# A minibinder and its OmpH target

The starting design is a 69-residue helical minibinder with no clearly defined position on its target, an OmpH family outer membrane protein from Flavobacteriales. All structures and effects described here are computed predictions, plausible but untested.

Target sequence: MKRIVSMLFLVMAFGTNAQQKIGHVNSQKLLDTLSSYKEAGKKLEQKKSEEIAKYQTLEKAFQAEYNKLMEEAPEMPKLMLEQEQQKLMVKQQELENFEPEMTRKLQMYQQQYMEPILERTQKAIAIVAERKKINYIFDETVSLYFKGGIDCTAEVMTELLKLDAEAMKNK

Starting binder: DEFVREAVERVARRHQRALEEFAAQGGAGDPLKYLSLENFLAFVADVQIAMEARKGRRRKQLEDFLGRS

This is the structural model for those sequences.
């Protein structure tokens, strides 16, 4: 009985030191198929477009005032010219204040919409890796070359759809 | 144009920092964060380049206007 148990431990030890498994996923195929990723991308693009439109409105207002001022300035009373110059400087300040705020908002929208999806995707990859005893899973889209390995894309997609459906139930 | 060359260099530096952050995290641990970050950094860089160019033009317009008075 002790020799049989000792041989079983030896076999299990050899199994744990066997050749390491390497897997791969196509992250683009995962995300392109995932409806929650498509919806998040659509929301992000809408927010990007809204912010860019706000900036363009402010920029157009500055250019319109500048063009008016350049056309009218030679015949404008001095006090009126100073008032129009002050208006133009205020519009410039508004744009300079808006620019860093726009950047911060876009970063916030990116994190808000995309981070939960990327976290669920990483979790799905980890679940599949543990189940199949795969030590390394790389992304095909950032690889210069590969041959062989275990293609985990379909299994990861199955797990990801489960996690995504569960997240939708909890809102 | 010098402005365009500088913009290209800024984009390249941002890509390099993104790759360094990915490598600092072990390179294999979170490739999907790297991909999303790279796309976001490229977008932000394009927007920042456009805004900087427009800011420069507006500042020159104001300087020219003040210089004529």
């Amino acid at each position: 009985m002790k020799r049989i148990v000792s041989m079983l431990f030896l076999v299990m030890a050899f199994g744990t030191n066997a050749q390491q498994k390497i897997g791969h996923v196509n992250s683009q195929k995962l995300l392109d198929t995932l409806s929650s990723y498509k919806e998040a991308g659509k929301k992000l693009e809408q927010k990007k477009s809204e912010e860019i439109a706000k900036y363009q409105t402010l920029e157009k207002a500055f250019q319109a005032e500048y063009n008016k001022l350049m056309e009218e300035a030679p015949e404008m009373p001095k006090l009126m010219l100073e008032q129009e110059q002050q208006k133009l400087m205020v519009k410039q300040q508004e744009l300079e204040n808006f620019e860093p705020e726009m950047t911060r908002k876009l970063q916030m929208y990116q994190q808000q919409y995309m981070e939960p999806i990327l976290e669920r995707t990483q979790k799905a990859i980890a679940i599949v890796a543990e189940r199949k005893k795969i030590n390394y899973i790389f992304d095909e889209t950032v690889s210069l070359y590969f041959k062989g390995g275990i293609d985990c894309t379909a299994e990861v997609m199955t797990e990801l759809l489960k996690l995504d459906a569960e997240a939708m139930k909890n809102k | 144009d010098e402005f365009v060359r500088e913009a290209v260099e800024r984009v390249a530096r941002r890509h390099q920092r993104a790759l360094e952050e990915f490598a600092a995290q072990g390179g294999a641990g979170d490739p999907l964060k790297y991909l999303s970050l790279e796309n976001f950094l490229a977008f932000v860089a394009d927007v920042q380049i456009a805004m900087e160019a427009r800011k420069g033009r507006r500042r020159k317009q104001l300087e020219d206007f003040l210089g004529r008075s």

Each round makes replacements in the binder, working from the best design so far, called the baseline.

## The second helix

Round 1 tries Q61->T, at a position with no reliable contacts. If this were the only difference, would binding stay the same?

Result: No, it is predicted to decrease, and the baseline stands. The binder's position remains uncertain, so contacts cannot explain why.

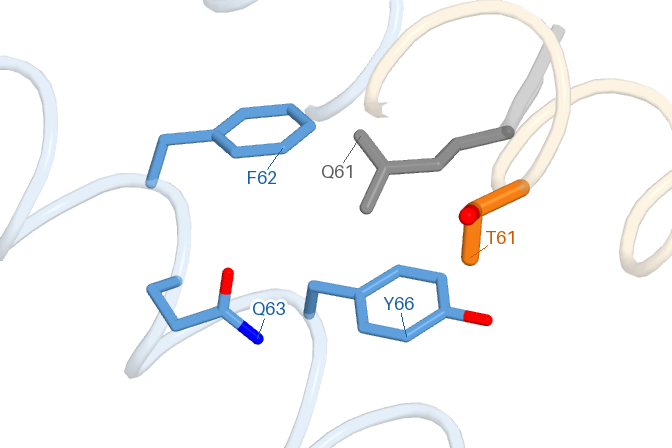
Q61->T near target F62, Q63 and Y66, with the old side chain gray, the new one orange and target residues blue. Throughout, dashed lines are the polar contacts of just the one model drawn; only those that persist from model to model count as bonds in the text.

Round 2 pairs L35->E with Q61->M, again with no established contacts. How does this variant bind compared with the baseline?

Result: Far more tightly, by prediction, and both replacements carry forward. The binder now settles into place, with M61 packing against target Y66 and forming a backbone hydrogen bond to it. E35 sits near the like charge of target D139, so methionine seems the likelier contributor, though neither is tested alone.

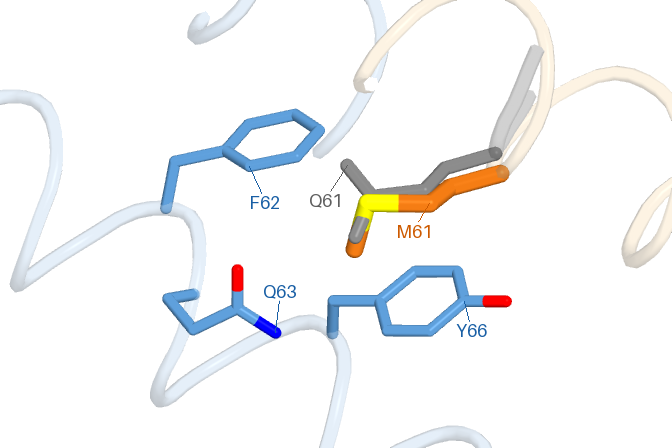
Q61->M beside target F62, Q63 and Y66.

## The middle and far end of the helix

Round 3 combines L41->N, Q48->K and F65->K. L41 has no steady partner, Q48 hydrogen-bonds to target E99, and F65 rests on target L69, M70, A73 and Q85. Does this weaken or strengthen the association?

Result: It greatly weakens the predicted association, and the baseline stays. The binder loses its defined position, perhaps partly because lysine suits the largely nonpolar patch around F65 poorly.

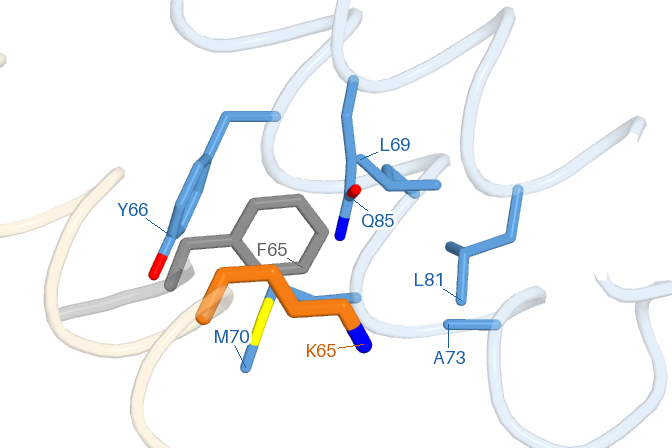
F65->K with target Y66, L69, M70 and A73.

Round 4 tries F40->L and F65->M. F40 lies against target L106, Q107 and Q110, while F65 covers the patch just described. Does binding go up, down or stay flat?

Result: Sharply down in the prediction, so neither is kept. Both new side chains retain most of their partners, but the binder shifts, losing a salt bridge to target E119 and a hydrogen bond to target Q110. One or both sites may need a ring's broad shape as well as hydrophobicity.

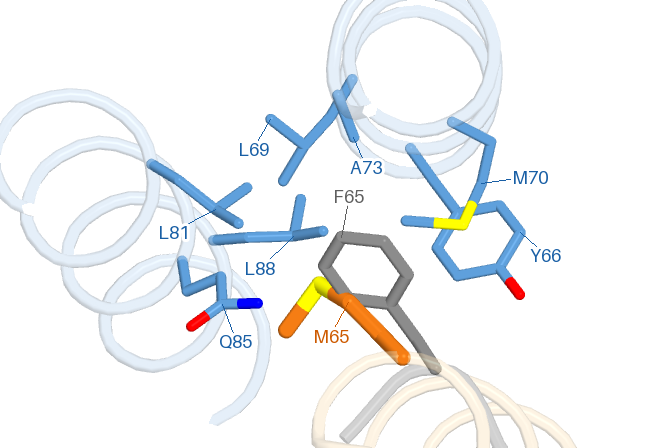
F65->M with target L69, M70, Q85 and L88.

Round 5 makes R54->D and R59->V, whose arginines form salt bridges with target E59 and E96, respectively. What happens to the strength of the complex?

Result: The modelled complex weakens greatly, and both are dropped. D54 hydrogen-bonds to target Y55 but faces the negative E59, while V59 only grazes target Q92. Losing charge complementarity is a likely cause.

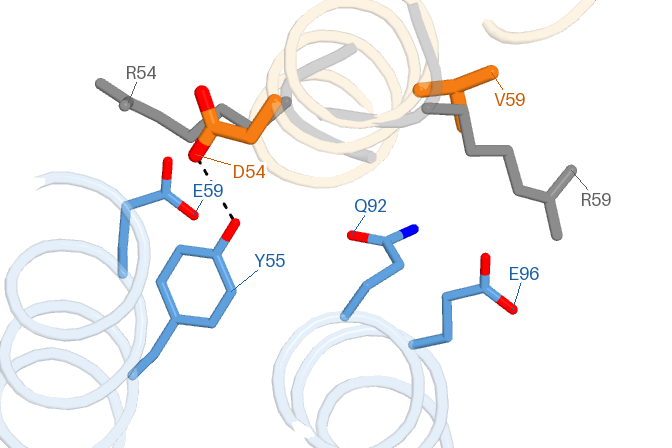
R54->D and R59->V with target Y55, E59, Q92 and E96.

Round 6 tries L66->F, where leucine touches target Q85. True or false: this costs some binding?

Result: False; predicted binding improves, and F66 joins the baseline. The ring reaches target L69, L81 and L88 as well as Q85, probably filling this leucine-rich surface more fully.

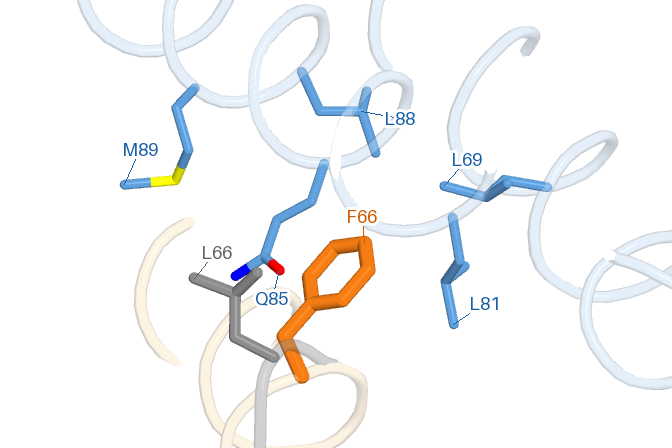
L66->F among target L69, L81, Q85 and L88.

## The near end and middle of the helix

Round 7 combines K33->R, E35->R and V47->E. K33 now lacks a steady partner, E35 lies near target D139, and V47 touches target K48, I52 and M102. With only these differences, would binding stay the same?

Result: No, it is predicted to increase, and all three carry forward. R33 forms a salt bridge with target E115, lies against L118 and hydrogen-bonds to Q122. R35 hydrogen-bonds to target T141, and E47 pairs with target K48. Better charge matching plausibly helps, but the credit cannot be divided.

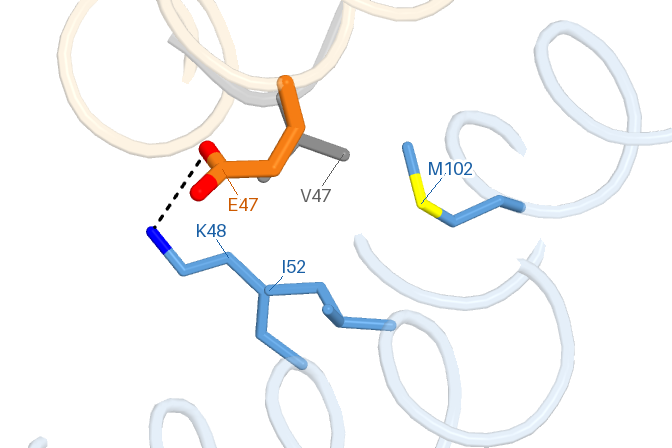
V47->E beside target K48, I52 and M102.

Round 8 makes S36->Y, F40->H and F43->H. S36 hydrogen-bonds to target Q110, F40 spans target T103, L106, Q107 and Q110, and F43 meets target L44, E45 and K48. How does binding compare with the baseline?

Result: It is predicted to be far weaker, so none is kept. Y36 gains packing and H43 hydrogen-bonds to target E45 and K48, but H40 retains only Q110. Lost nonpolar coverage may outweigh the additions.

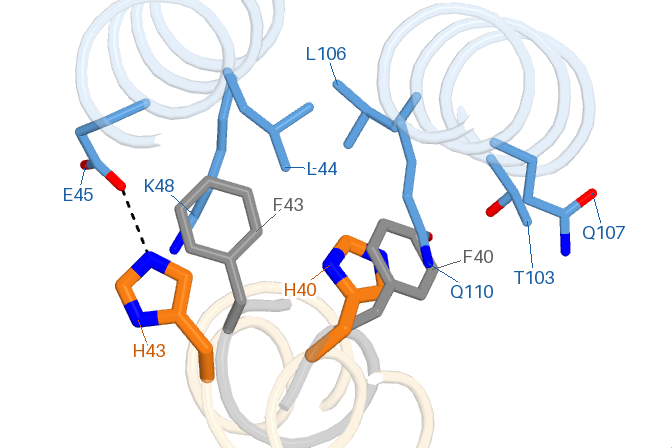
F43->H and F40->H with target E45, K48, L106 and Q110.

Round 9 pairs L37->H with Q48->H. L37 brushes target Q107, and Q48 hydrogen-bonds to target E99 and T103. Does the association weaken or strengthen?

Result: The computed association weakens greatly, leaving the baseline in place. H37 only skims target Q110, while H48 keeps target E99 but loses T103. Glutamine may link these two better, though so small a change hardly explains the drop.

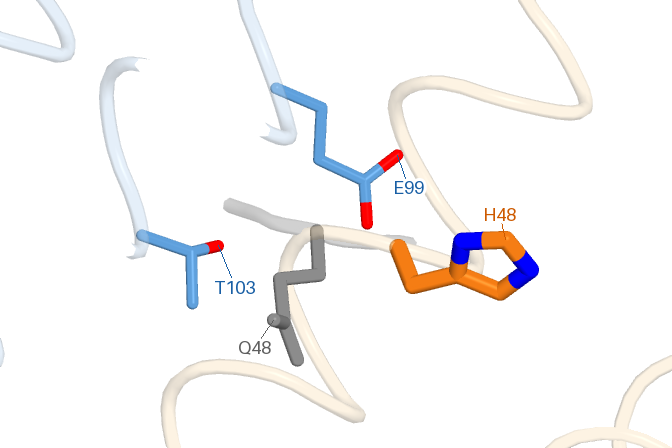
Q48->H beside target E99 and T103.

## The two ends of the interface

Round 10 combines L32->K, M61->F and F66->K. L32 rests on target T121 and Q122, M61 on target Y66, and F66 on target L69, Q85 and L88. What does this do to the complex?

Result: Its predicted strength falls steeply, and all three are dropped. No reliable placement remains. Putting charges at two packing sites is a plausible cause, although the bulkier F61 could contribute.

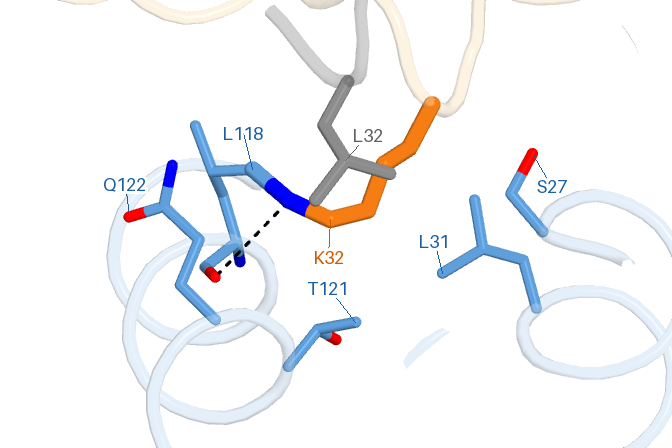
L32->K with target L31, L118, T121 and Q122.

Round 11 tries R58->K and F66->Y. R58 pairs with target E59, hydrogen-bonds to Y55 and Q92, and lies against F62 and L95; binder F66 occupies its leucine-rich patch. True or false: this costs binding?

Result: True, much predicted binding is lost, and the baseline stands. The binder's position becomes uncertain. Tyrosine's hydroxyl may fit poorly among leucines, but its effect cannot be separated from the lysine's.

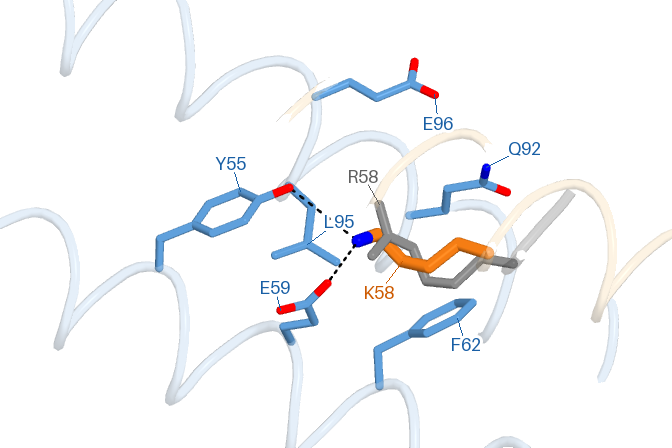
R58->K with target Y55, E59, F62 and Q92.

Round 12 makes R33->P, where arginine engages target E115, L118 and Q122. Is binding up, down or flat?

Result: Far down, as modelled, so R33 stays. Proline makes only glancing contact with target D32 and Y37, the binder shifts, and its L32 leaves target T121 and Q122. Besides removing arginine's contacts, proline may distort the helix because it lacks a backbone amide hydrogen.

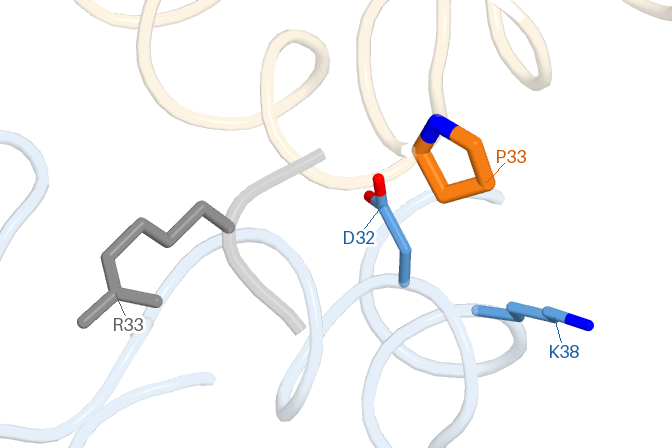
R33->P near target D32 and K38, with the earlier binder overlaid on the variant's pose.

## Polar contacts along the interface

Round 13 combines R14->E, F43->Q and R58->N. R14, on the first helix, pairs with target E99; F43 touches target L44, E45 and K48; R58 holds its network around target E59. Given just these changes, would binding stay the same?

Result: Yes, roughly, in the prediction, and the baseline is unchanged. E14 has no steady partner, but Q43 keeps target L44 and hydrogen-bonds to E45. N58 hydrogen-bonds to target E59, Q63 and Q92 and still touches F62. These bonds may offset the lost salt bridges.

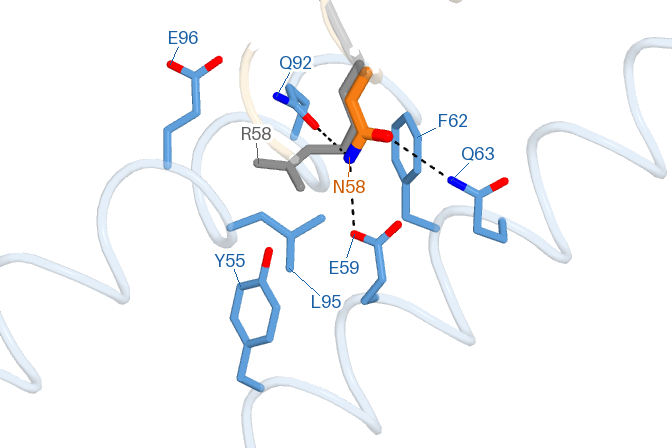
R58->N with target E59, F62, Q63 and Q92.

Round 14 makes S36->H, R58->M and M61->N, at positions that engage target Q110, the E59 region and Y66, respectively. How does this variant bind relative to the baseline?

Result: About equally, by prediction, and it is not adopted. H36 keeps target Q110 and adds Y37, M114 and L118. M58 lies against target F62, Q92, L95 and E96, while N61 still touches target Y66. Packing may compensate for lost polar contacts.

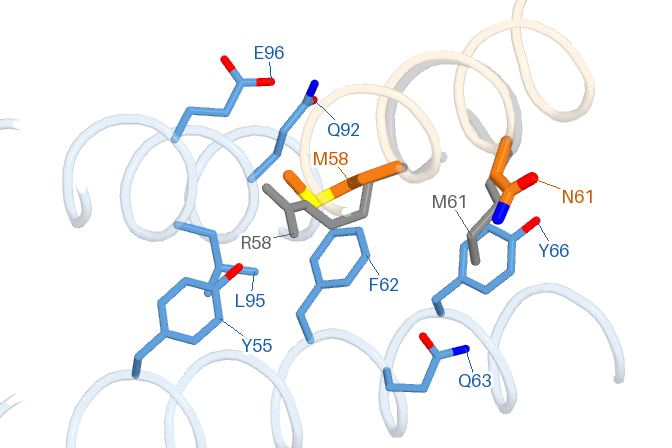
R58->M and M61->N with target F62, Y66, Q92 and L95.

Round 15 pairs E47->A with E63->Q. E47 forms a salt bridge with target K48 and touches I52, while binder E63 has no regular partner. Does the association weaken or strengthen?

Result: Neither, to any notable degree, in the prediction; the baseline stays. A47 contacts target I52 and M102, and binder D46 takes over the bridge to K48, which may cover the loss.

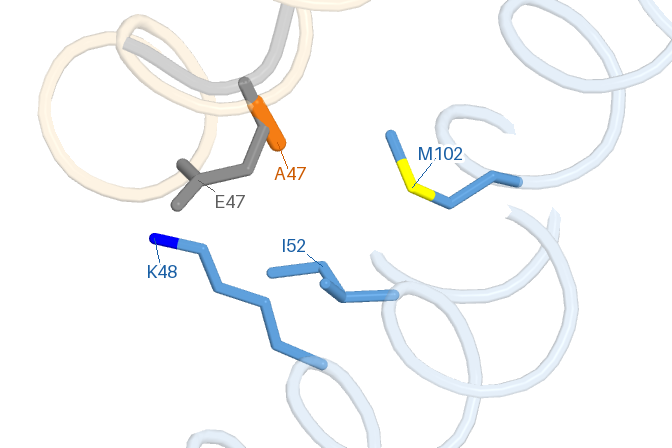
E47->A beside target K48, I52 and M102.

Round 16 tries R59->Q, where arginine forms a salt bridge with target E96. What happens to the strength of the complex?

Result: Nothing notable is predicted, and R59 stays. Glutamine hydrogen-bonds to the same glutamate, suggesting that a neutral polar partner suffices.

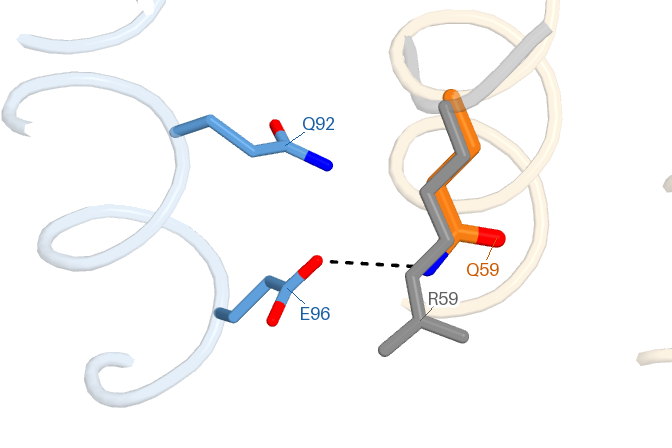
R59->Q beside target Q92 and E96.

## The whole interface

The best design comes from round 7 and carries K33->R, L35->R, V47->E, Q61->M and L66->F. It has a well-defined modelled interface and is predicted to bind far better than the start.

Final binder: DEFVREAVERVARRHQRALEEFAAQGGAGDPLRYRSLENFLAFVADEQIAMEARKGRRRKMLEDFFGRS

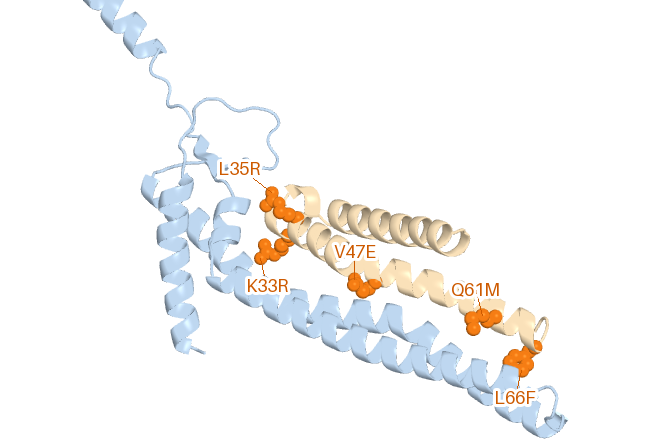
The final complex, with the target pale blue, the binder pale orange and side chains that differ from the start as orange spheres.

What does this target want? The predictions favor a long helix with phenylalanines at binder positions 40, 65 and 66, the first against target L106 and the others around target L69. They also favor arginine at 33, facing target E115. Leucine at 32, glutamine at 48 and arginine at 54 look worth keeping, although their evidence, like that for 40 and 65, comes from combined replacements.

Binder positions 36, 43, 47, 58, 59 and 61 accept some alternatives that preserve packing or hydrogen bonds. The predictions favor avoiding proline at 33, a negative charge facing target E59, and smaller or more polar side chains at the three phenylalanine sites.